The target, a GNAT family acetyltransferase: MHIRAIEAKDDAVIRDIIRAGLKEHGLDVPGTAYFDPQLDSLSSFYAEDGRAYVVVCDDGGRVIGGAGYAEVPGSDGRIAELQKLYVSSDGRGSGASYQLIAQVETGARADGYSVLYLETHHRLQAAMHVYERTGFSLIDGPLGDAQHTTMDRFYRKSLVAEA

The starting design, a 76-residue minibinder: MSEIERRADAIREAVRAEVEDPDLKEELDELFEEEVDFLEDLKEQGLMDQVEDYLANLKALARFEIAKARARKAAQ

Folding the sequences together gives this model.
Amino acid sequence: MHIRAIEAKDDAVIRDIIRAGLKEHGLDVPGTAYFDPQLDSLSSFYAEDGRAYVVVCDDGGRVIGGAGYAEVPGSDGRIAELQKLYVSSDGRGSGASYQLIAQVETGARADGYSVLYLETHHRLQAAMHVYERTGFSLIDGPLGDAQHTTMDRFYRKSLVAEA
Amino acid sequence: MSEIERRADAIREAVRAEVEDPDLKEELDELFEEEVDFLEDLKEQGLMDQVEDYLANLKALARFEIAKARARKAAQ
């Protein structure tokens, strides 16, 4: 298992992984990432400075998941959002989600963000628990515009040492 | 012992055998008590697909947490 930056050749497989994950939980609906316009071309969307997307590959080089970050609009480069964290069924049991979260944190910190933020859904109880285990804290509402109106749980994590 | 407890205990023992430091073994035991409580709560909510997915990744979580704890001790 290894992690690398997304390439254009990965766009179709990672889109399908993301959509399958949302569909599995009945979140293939408006107000989720399922209909994001960039979903067909994530490599292009994340090529912009201050953004990144990484894919995780099995030992055979097959993409089994990914995660990325982009600035929360209007945060003046302070807040990154963890985005599109998904692992396929073939990645089950690999620990890929923990590795992807750590990689996003490292990248977002290196890009100068001080806060990592995410949105999720109350039906994704296992995901919420993973975020709490990795140091995210539940907050009362979104840290930016409510872009995915179906998402109803919000988390943040400080990327700076709390001296 | 419930089925969740039995399955989690087998995972805990497998990871515990990889750990020599008694403080880290204690952290592992405390982690698994909390994880069993969470899994039982998921089961009570009827979220069995999420129970199975979480159990499948529990060994990886345990190893991830032990690696973090080792790094903290090494930096002291």
């Amino acid at each position: 298992m290894h992690i690398r930056a997304i390439e254009a050749k990965d766009d179709a497989v990672i889109r399908d992984i993301i959509r399958a994950g949302l569909k599995e939980h009945g979140l293939d609906v408006p107000g989720t990432a399922y209909f994001d316009p960039q979903l067909d071309s994530l490599s292009s969307f994340y090529a912009e400075d201050g953004r990144a997307y990484v894919v995780v590959c099995d030992d055979g080089g097959r993409v089994i998941g990914g995660a990325g970050y982009a600035e929360v609009p209007g945060s003046d480069g302070r807040i990154a959002e963890l985005q599109k964290l998904y692992v396929s069924s073939d990645g089950r049991g690999s620990g890929a989600s923990y590795q992807l979260i750590a990689q996003v944190e490292t990248g977002a910190r290196a890009d100068g963000y001080s806060v990592l933020y995410l949105e999720t859904h109350h039906r994704l109880q296992a995901a919420m628990h993973v975020y709490e285990r990795t140091g995210f804290s539940l907050i009362d509402g979104p840290l930016g515009d409510a872009q995915h109106t179906t998402m109803d749980r919000f988390y943040r994590k400080s990327l700076v040492a709390e001296a | 012992m419930s089925e969740i407890e039995r399955r989690a205990d087998a995972i805990r023992e497998a990871v515990r055998a990889e750990v020599e430091d008694p403080d880290l073994k204690e952290e592992l035991d405390e982690l698994f008590e909390e994880e069993v409580d969470f899994l039982e709560d998921l089961k009570e909510q009827g979220l069995m697909d999420q129970v199975e997915d979480y159990l499948a990744n529990l060994k990886a979580l345990a190893r991830f947490e032990i690696a973090k704890a080792r790094a903290r001790k090494a930096a002291q």

The site on the target combines a loop from Arg92 to Gly95, the adjoining helical residues Ser97 and Tyr98, and a mostly helical stretch from Arg123 to Thr134, with Glu24 and His25 nearby. The binder meets it mainly with its second and third helices, and every swap below is in the binder. All structures and effects on binding described here are computed, not measured.

The first design is p.Glu65Val + p.Lys68Glu, changing two third-helix residues that only graze the target's Arg133. It is predicted to bind much worse than the start. Neither replacement keeps a steady contact, and the binder's Phe64 leaves the target's Tyr98, but these modest changes don't readily explain the drop.

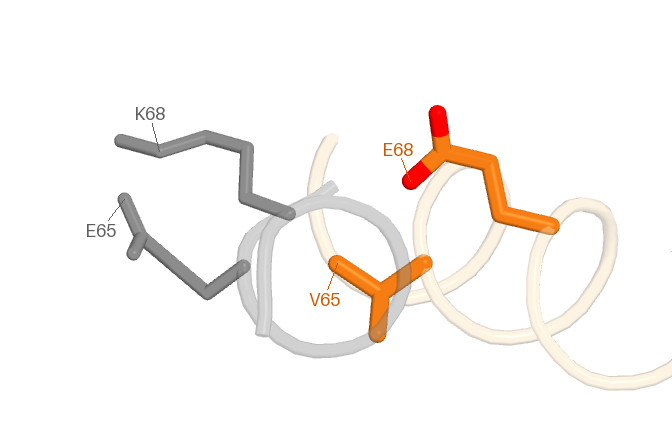
Close-ups show old side chains in gray, new ones in orange and target residues in blue; here, with the old binder laid onto the new pose, no target residue is near enough to p.Glu65Val + p.Lys68Glu to be drawn. The close-ups each come from a single predicted structure, whose polar contacts are dashed; some don't hold up in repeat predictions, and the text doesn't count them.

In p.Phe38Ile + p.Ala60Asp, the outgoing second-helix phenylalanine rests on the target's Ala126 and His129, while the third-helix alanine skims its Gly93 to Gly95. The design scores far below the start. Asp60 hydrogen bonds to that loop's backbone, but Ile38 hardly reaches His129 and the binder shifts, losing contacts with Arg123 and Arg133. The new bonds apparently cannot make up for that.

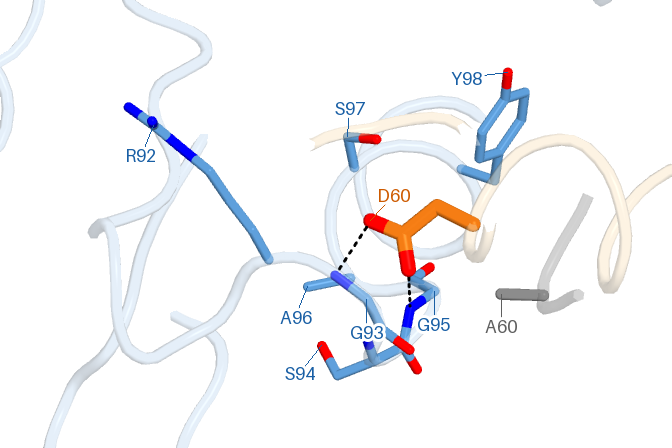
The swap p.Ala60Asp beside target residues Arg92 to Tyr98.

Next, p.Glu35Asp + p.Phe38Leu alters the same ring and a nearby glutamate, which hydrogen bonds to the target's His129 and forms a salt bridge with its Arg133. The pair is predicted to impair binding severely. The shorter Asp35 keeps only the salt bridge, and Leu38 touches His129 but not Ala126. Both replacements may lack the necessary reach.

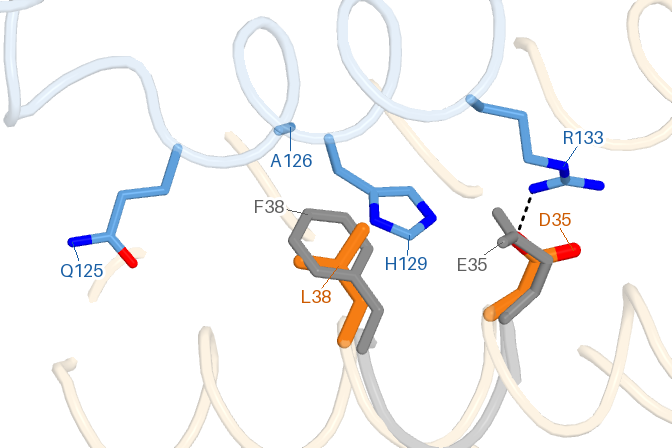
The swaps p.Glu35Asp + p.Phe38Leu with the target's Gln125, Ala126, His129 and Arg133.

With p.Gln50Leu + p.Glu65Asp, the peripheral Glu65 changes along with a third-helix glutamine that lies against the target's His25 and hydrogen bonds to the backbone of Arg123, Gln125 and Ala126. This is expected to hurt badly, and no reliable binding arrangement emerges. Leucine's side chain cannot form hydrogen bonds, making it the likelier cause.

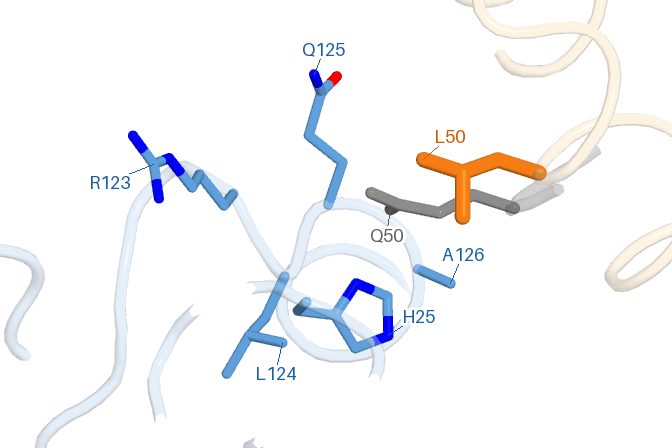
The swap p.Gln50Leu near the target's His25 and Arg123 to Ala126.

The design p.Ala56Ser + p.Leu61Ala changes two third-helix residues, which lean on the target's Arg92 and Tyr98 respectively. It is predicted to be tolerated, scoring about level with the start, which remains the working design. Ser56 brushes Arg92 and Gly93, and Ala61 still meets Tyr98, suggesting that this contact doesn't require a large side chain.

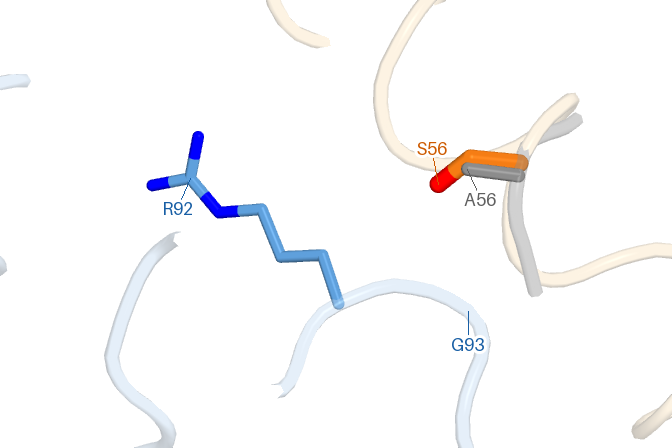
The swap p.Ala56Ser beside the target's Arg92 and Gly93.

In p.Ile11Val + p.Asn57Asp, the first-helix isoleucine has no lasting target contact, and the third-helix asparagine hydrogen bonds to the backbone of the target's Gly93. The result is predicted to bind better and becomes the working design. Asp57 keeps the bond and nestles against Gly93, while Val11 stays off the interface. A carboxylate is a good partner for a loop's backbone NH groups, a plausible reason for the gain, although neither swap is tested alone.

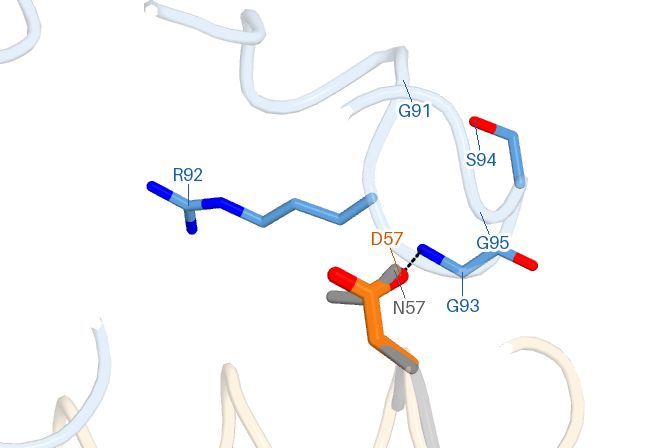
The swap p.Asn57Asp with target residues Gly91 to Gly95.

Then comes p.Phe38Leu + p.Asp53Thr. Phe38 covers the target's Ala126 and His129; Asp53, on the third helix, forms a salt bridge with its Arg92 while lying near the like-charged Glu24. The design scores far below the working design. Leu38 again misses Ala126, and Thr53 scarcely touches Arg92. Any relief from repulsion seems outweighed by the lost packing and charge pairing.

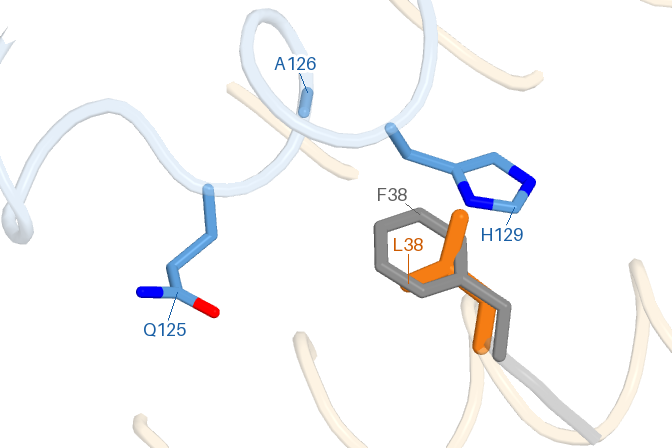
The swap p.Phe38Leu with the target's Gln125, Ala126 and His129.

The pair p.Leu31Phe + p.Phe38Leu exchanges two second-helix side chains, the leucine lying on the target's Arg133 and the ring on its Ala126 and His129. It is predicted to be very damaging. Phe31 still meets Arg133, but Leu38 holds only His129. That recurring loss suggests position 38 needs a broad aromatic face.

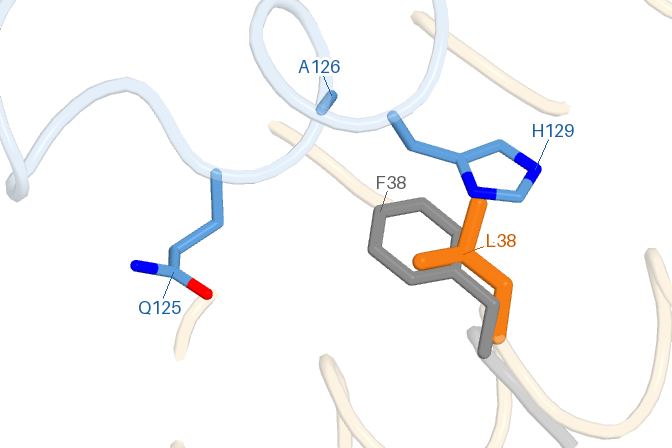
The target's Gln125, Ala126 and His129 around p.Phe38Leu.

With p.Gln45Glu + p.Asp57Phe, the binder replaces a second-helix glutamine that grazes the target's Gln125 and the aspartate bonded to its Gly93. Binding is predicted to be much worse. Glu45 makes no steady contact, and Phe57 only skims the loop, Ser97 and Val130. A bulky nonpolar ring is probably a poor match for exposed backbone.

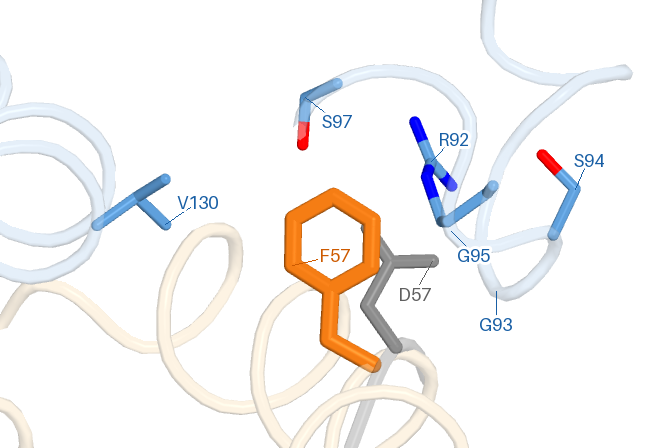
The swap p.Asp57Phe near the target's Arg92 to Gly95, Ser97 and Val130.

In p.Asp41Gly + p.Glu65Val, the second-helix aspartate has no steady target contact and the glutamate just brushes the target's Arg133. The combination is predicted to improve binding and is carried forward as the working design. Neither new residue engages the target, though the binder's Tyr54 gains contact with Ala126 and its Phe64 leaves Tyr98. The contacts offer no clear explanation. Since Val65 is acceptable here, Glu68 becomes the likelier culprit in the first design.

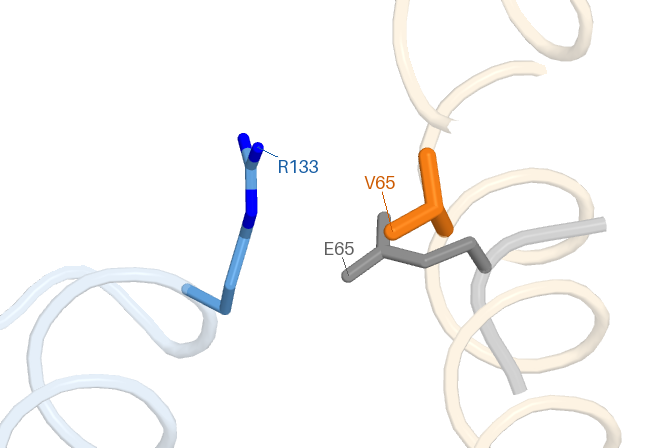
The swap p.Glu65Val near the target's Arg133.

The design p.Glu27Arg + p.Tyr54His changes a second-helix glutamate without a stable contact and a third-helix tyrosine spread across the target's Ala126, His129 and Val130. It scores far below the working design, and its position on the target is uncertain. Histidine is smaller and more polar, so it may cover this patch poorly.

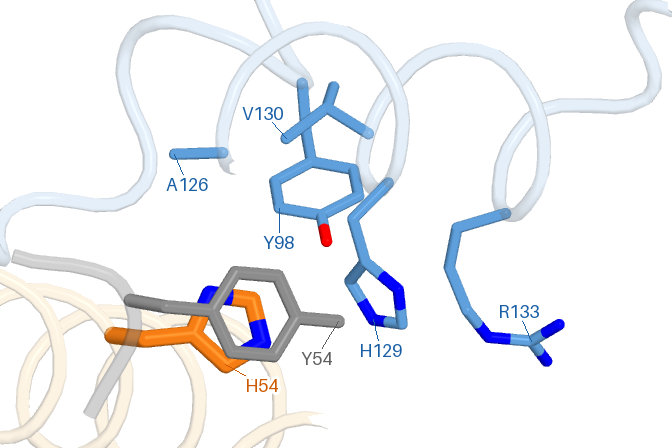
The swap p.Tyr54His among the target's Tyr98, Ala126, His129, Val130 and Arg133.

In p.Tyr54His + p.Lys68Glu, the same tyrosine changes alongside a lysine that now has no steady target contact. This is predicted to impair binding greatly, again without a dependable placement. The shared histidine points toward Tyr54 being important, though Glu68 is also under suspicion.

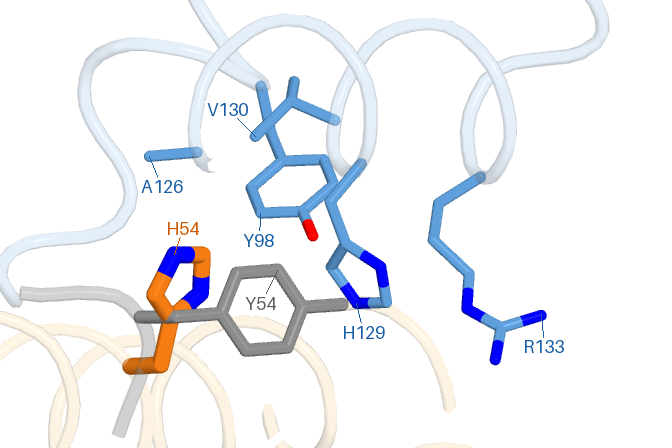
The target's Tyr98, Ala126, His129, Val130 and Arg133 around p.Tyr54His.

Next is p.Glu35Lys + p.Leu47Met. The glutamate engages the target's His129 and Arg133, and the leucine, in the loop between the second and third helices, rests on its Gln125. The swaps are expected to hurt considerably, and the complex cannot be modelled with confidence. Lysine would put a positive charge beside Arg133, probably turning attraction into repulsion.

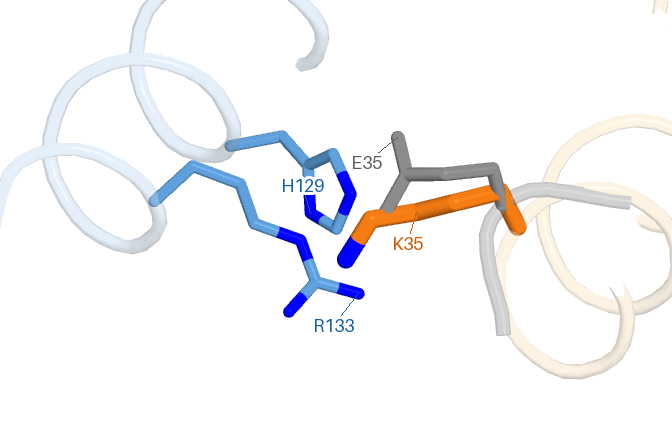
The p.Glu35Lys variant laid onto the earlier design's pose, with the target's His129 and Arg133.

With p.Gln50Met + p.Leu61Ser, the changes fall on the glutamine bonded to the target's backbone at Arg123, Gln125 and Ala126, and the leucine now touching its Tyr98 and Arg133. The design is predicted to bind far worse. Ser61 hydrogen bonds to Tyr98, but Met50 merely rests against Gln125 and Ala126, and the binder's Tyr54 loses Ala126 and Val130. As with leucine at position 50, the missing amide is a likely cause.

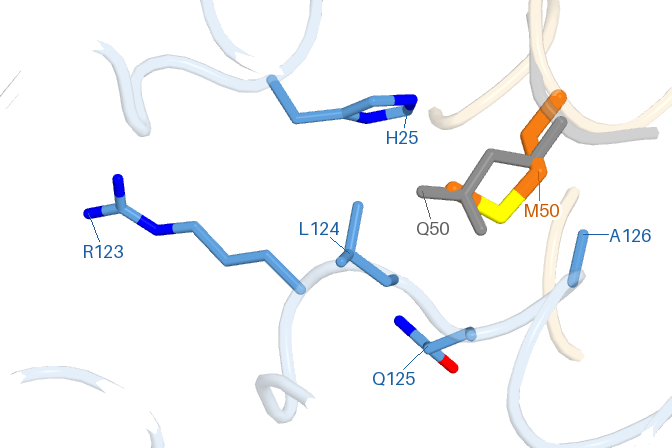
The swap p.Gln50Met near the target's His25 and Arg123 to Ala126.

The pair p.Gln45Ile + p.Tyr54Glu replaces the glutamine grazing the target's Gln125 and the ring covering its Ala126, His129 and Val130. It is predicted to be highly damaging, with no convincing bound arrangement. Glutamate would bring a charge to a largely nonpolar patch and, like histidine, offer less packing surface.

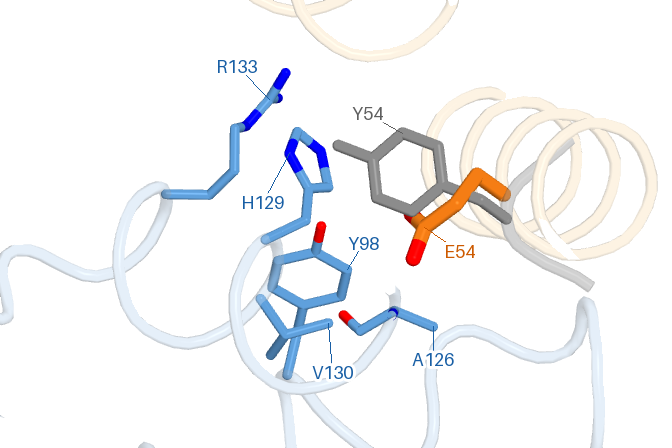
The swap p.Tyr54Glu among the target's Tyr98, Ala126, His129, Val130 and Arg133.

In p.Phe38Leu + p.Ala60Leu, the original residues sit against the target's His129 and Tyr98 respectively. The design scores far below the working design and finds no trustworthy fit. Leu38 has accompanied large drops before, and Leu60 may also crowd the target's glycine-rich loop.

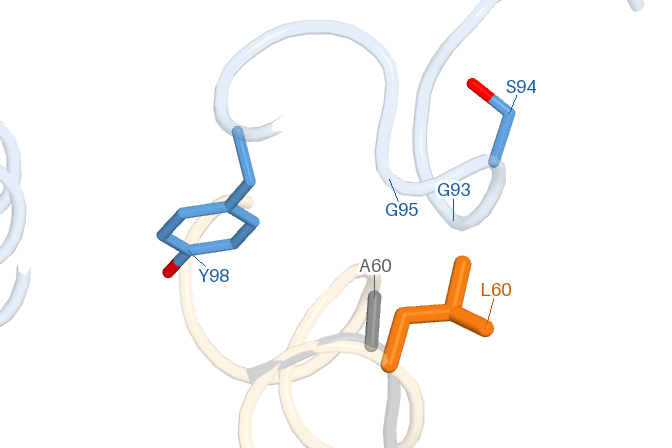
The swap p.Ala60Leu beside the target's Gly93 to Gly95 and Tyr98.

The design p.Leu42Phe + p.Leu61Ile changes a second-helix leucine on the target's Gln125 and the third-helix leucine on its Tyr98 and Arg133. Predicted binding is much worse, and the docking is unresolved. Phenylalanine adds bulk and isoleucine branches close to the backbone; either could disturb the fit, but there are no contacts to judge by.

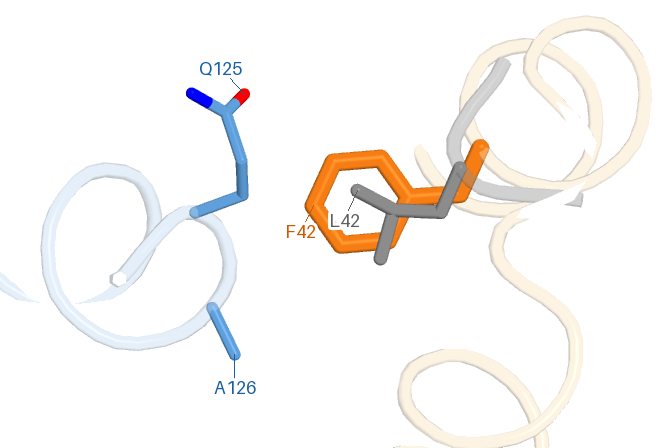
The swap p.Leu42Phe with the target's Gln125 and Ala126.

With p.Leu47Asp + p.Ala60Ile, the binder changes its loop contact with the target's Gln125 and its small contact with Tyr98. This is expected to hurt substantially. Asp47 leaves Gln125 and only grazes Arg123, while Ile60 presses on Ser94 and Gly95 instead of Tyr98. Every larger residue tried at position 60 accompanies a large drop, hinting that space is tight.

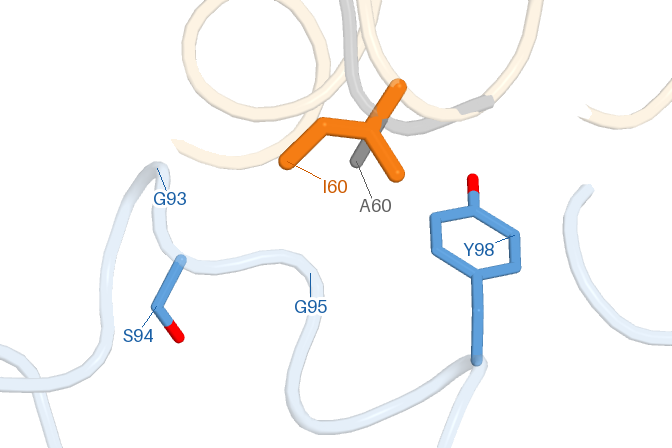
The swap p.Ala60Ile beside the target's Gly93 to Gly95 and Tyr98.

In p.Asp53Gln + p.Leu61Ile, the aspartate pairs with the target's Arg92, and the leucine touches its Tyr98 and Arg133. The design is predicted to bind far worse. Gln53 lies against Arg92 without a salt bridge, Ile61 keeps only Tyr98, and the binder's Asp57 loses its packing on Gly93 and its bond to Ser94. As with Thr53, the missing charge may loosen the hold on this loop.

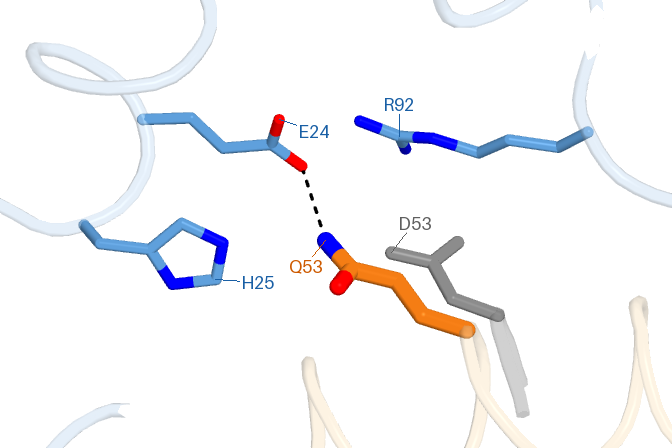
The swap p.Asp53Gln with the target's Glu24, His25 and Arg92.

The best design overall is p.Ile11Val + p.Asp41Gly + p.Asn57Asp + p.Glu65Val, which is predicted to bind better than the start, with a confidently modelled interface: MSEIERRADAVREAVRAEVEDPDLKEELDELFEEEVDFLEGLKEQGLMDQVEDYLADLKALARFVIAKARARKAAQ

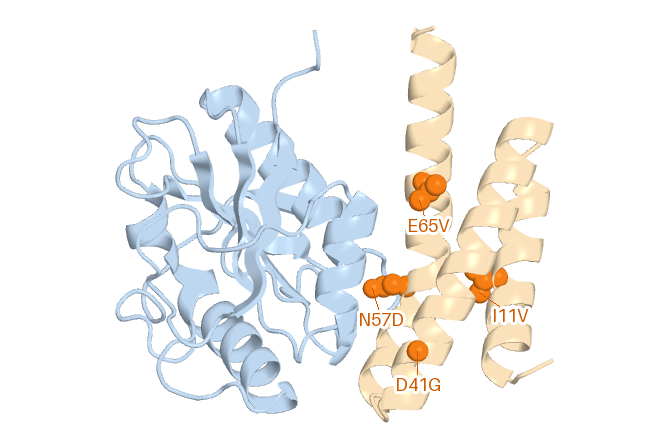
The final complex, with the target in pale blue, the binder in pale orange and side chains that differ from the start as orange spheres.

Because the swaps come in pairs, lessons about single positions are inferences. The predictions favor polar side chains facing the target's exposed backbone: the binder's Gln50 at Arg123, Gln125 and Ala126, and its Asp57, which in the final design bonds to Gly93, Ser94 and Gly95. They also favor acids opposite the target's arginines, with Asp53 at Arg92 and both Glu34 and Glu35 at Arg133, the longer reach of Glu35 also serving His129.

For packing, the predictions favor aromatic rings at binder positions 38 and 54, over the target's patch of Ala126, His129 and Val130. The binder's Leu42 and Leu47 support this at Gln125, and its Leu31 at Arg133. Facing the target's Tyr98, position 60 appears best kept small, while position 61 accommodates leucine or alanine. The changes to avoid, on these predictions, are shrinking either ring, making position 50 or 57 nonpolar, neutralizing position 53, shortening or reversing the charge of Glu35, and adding bulk at position 60.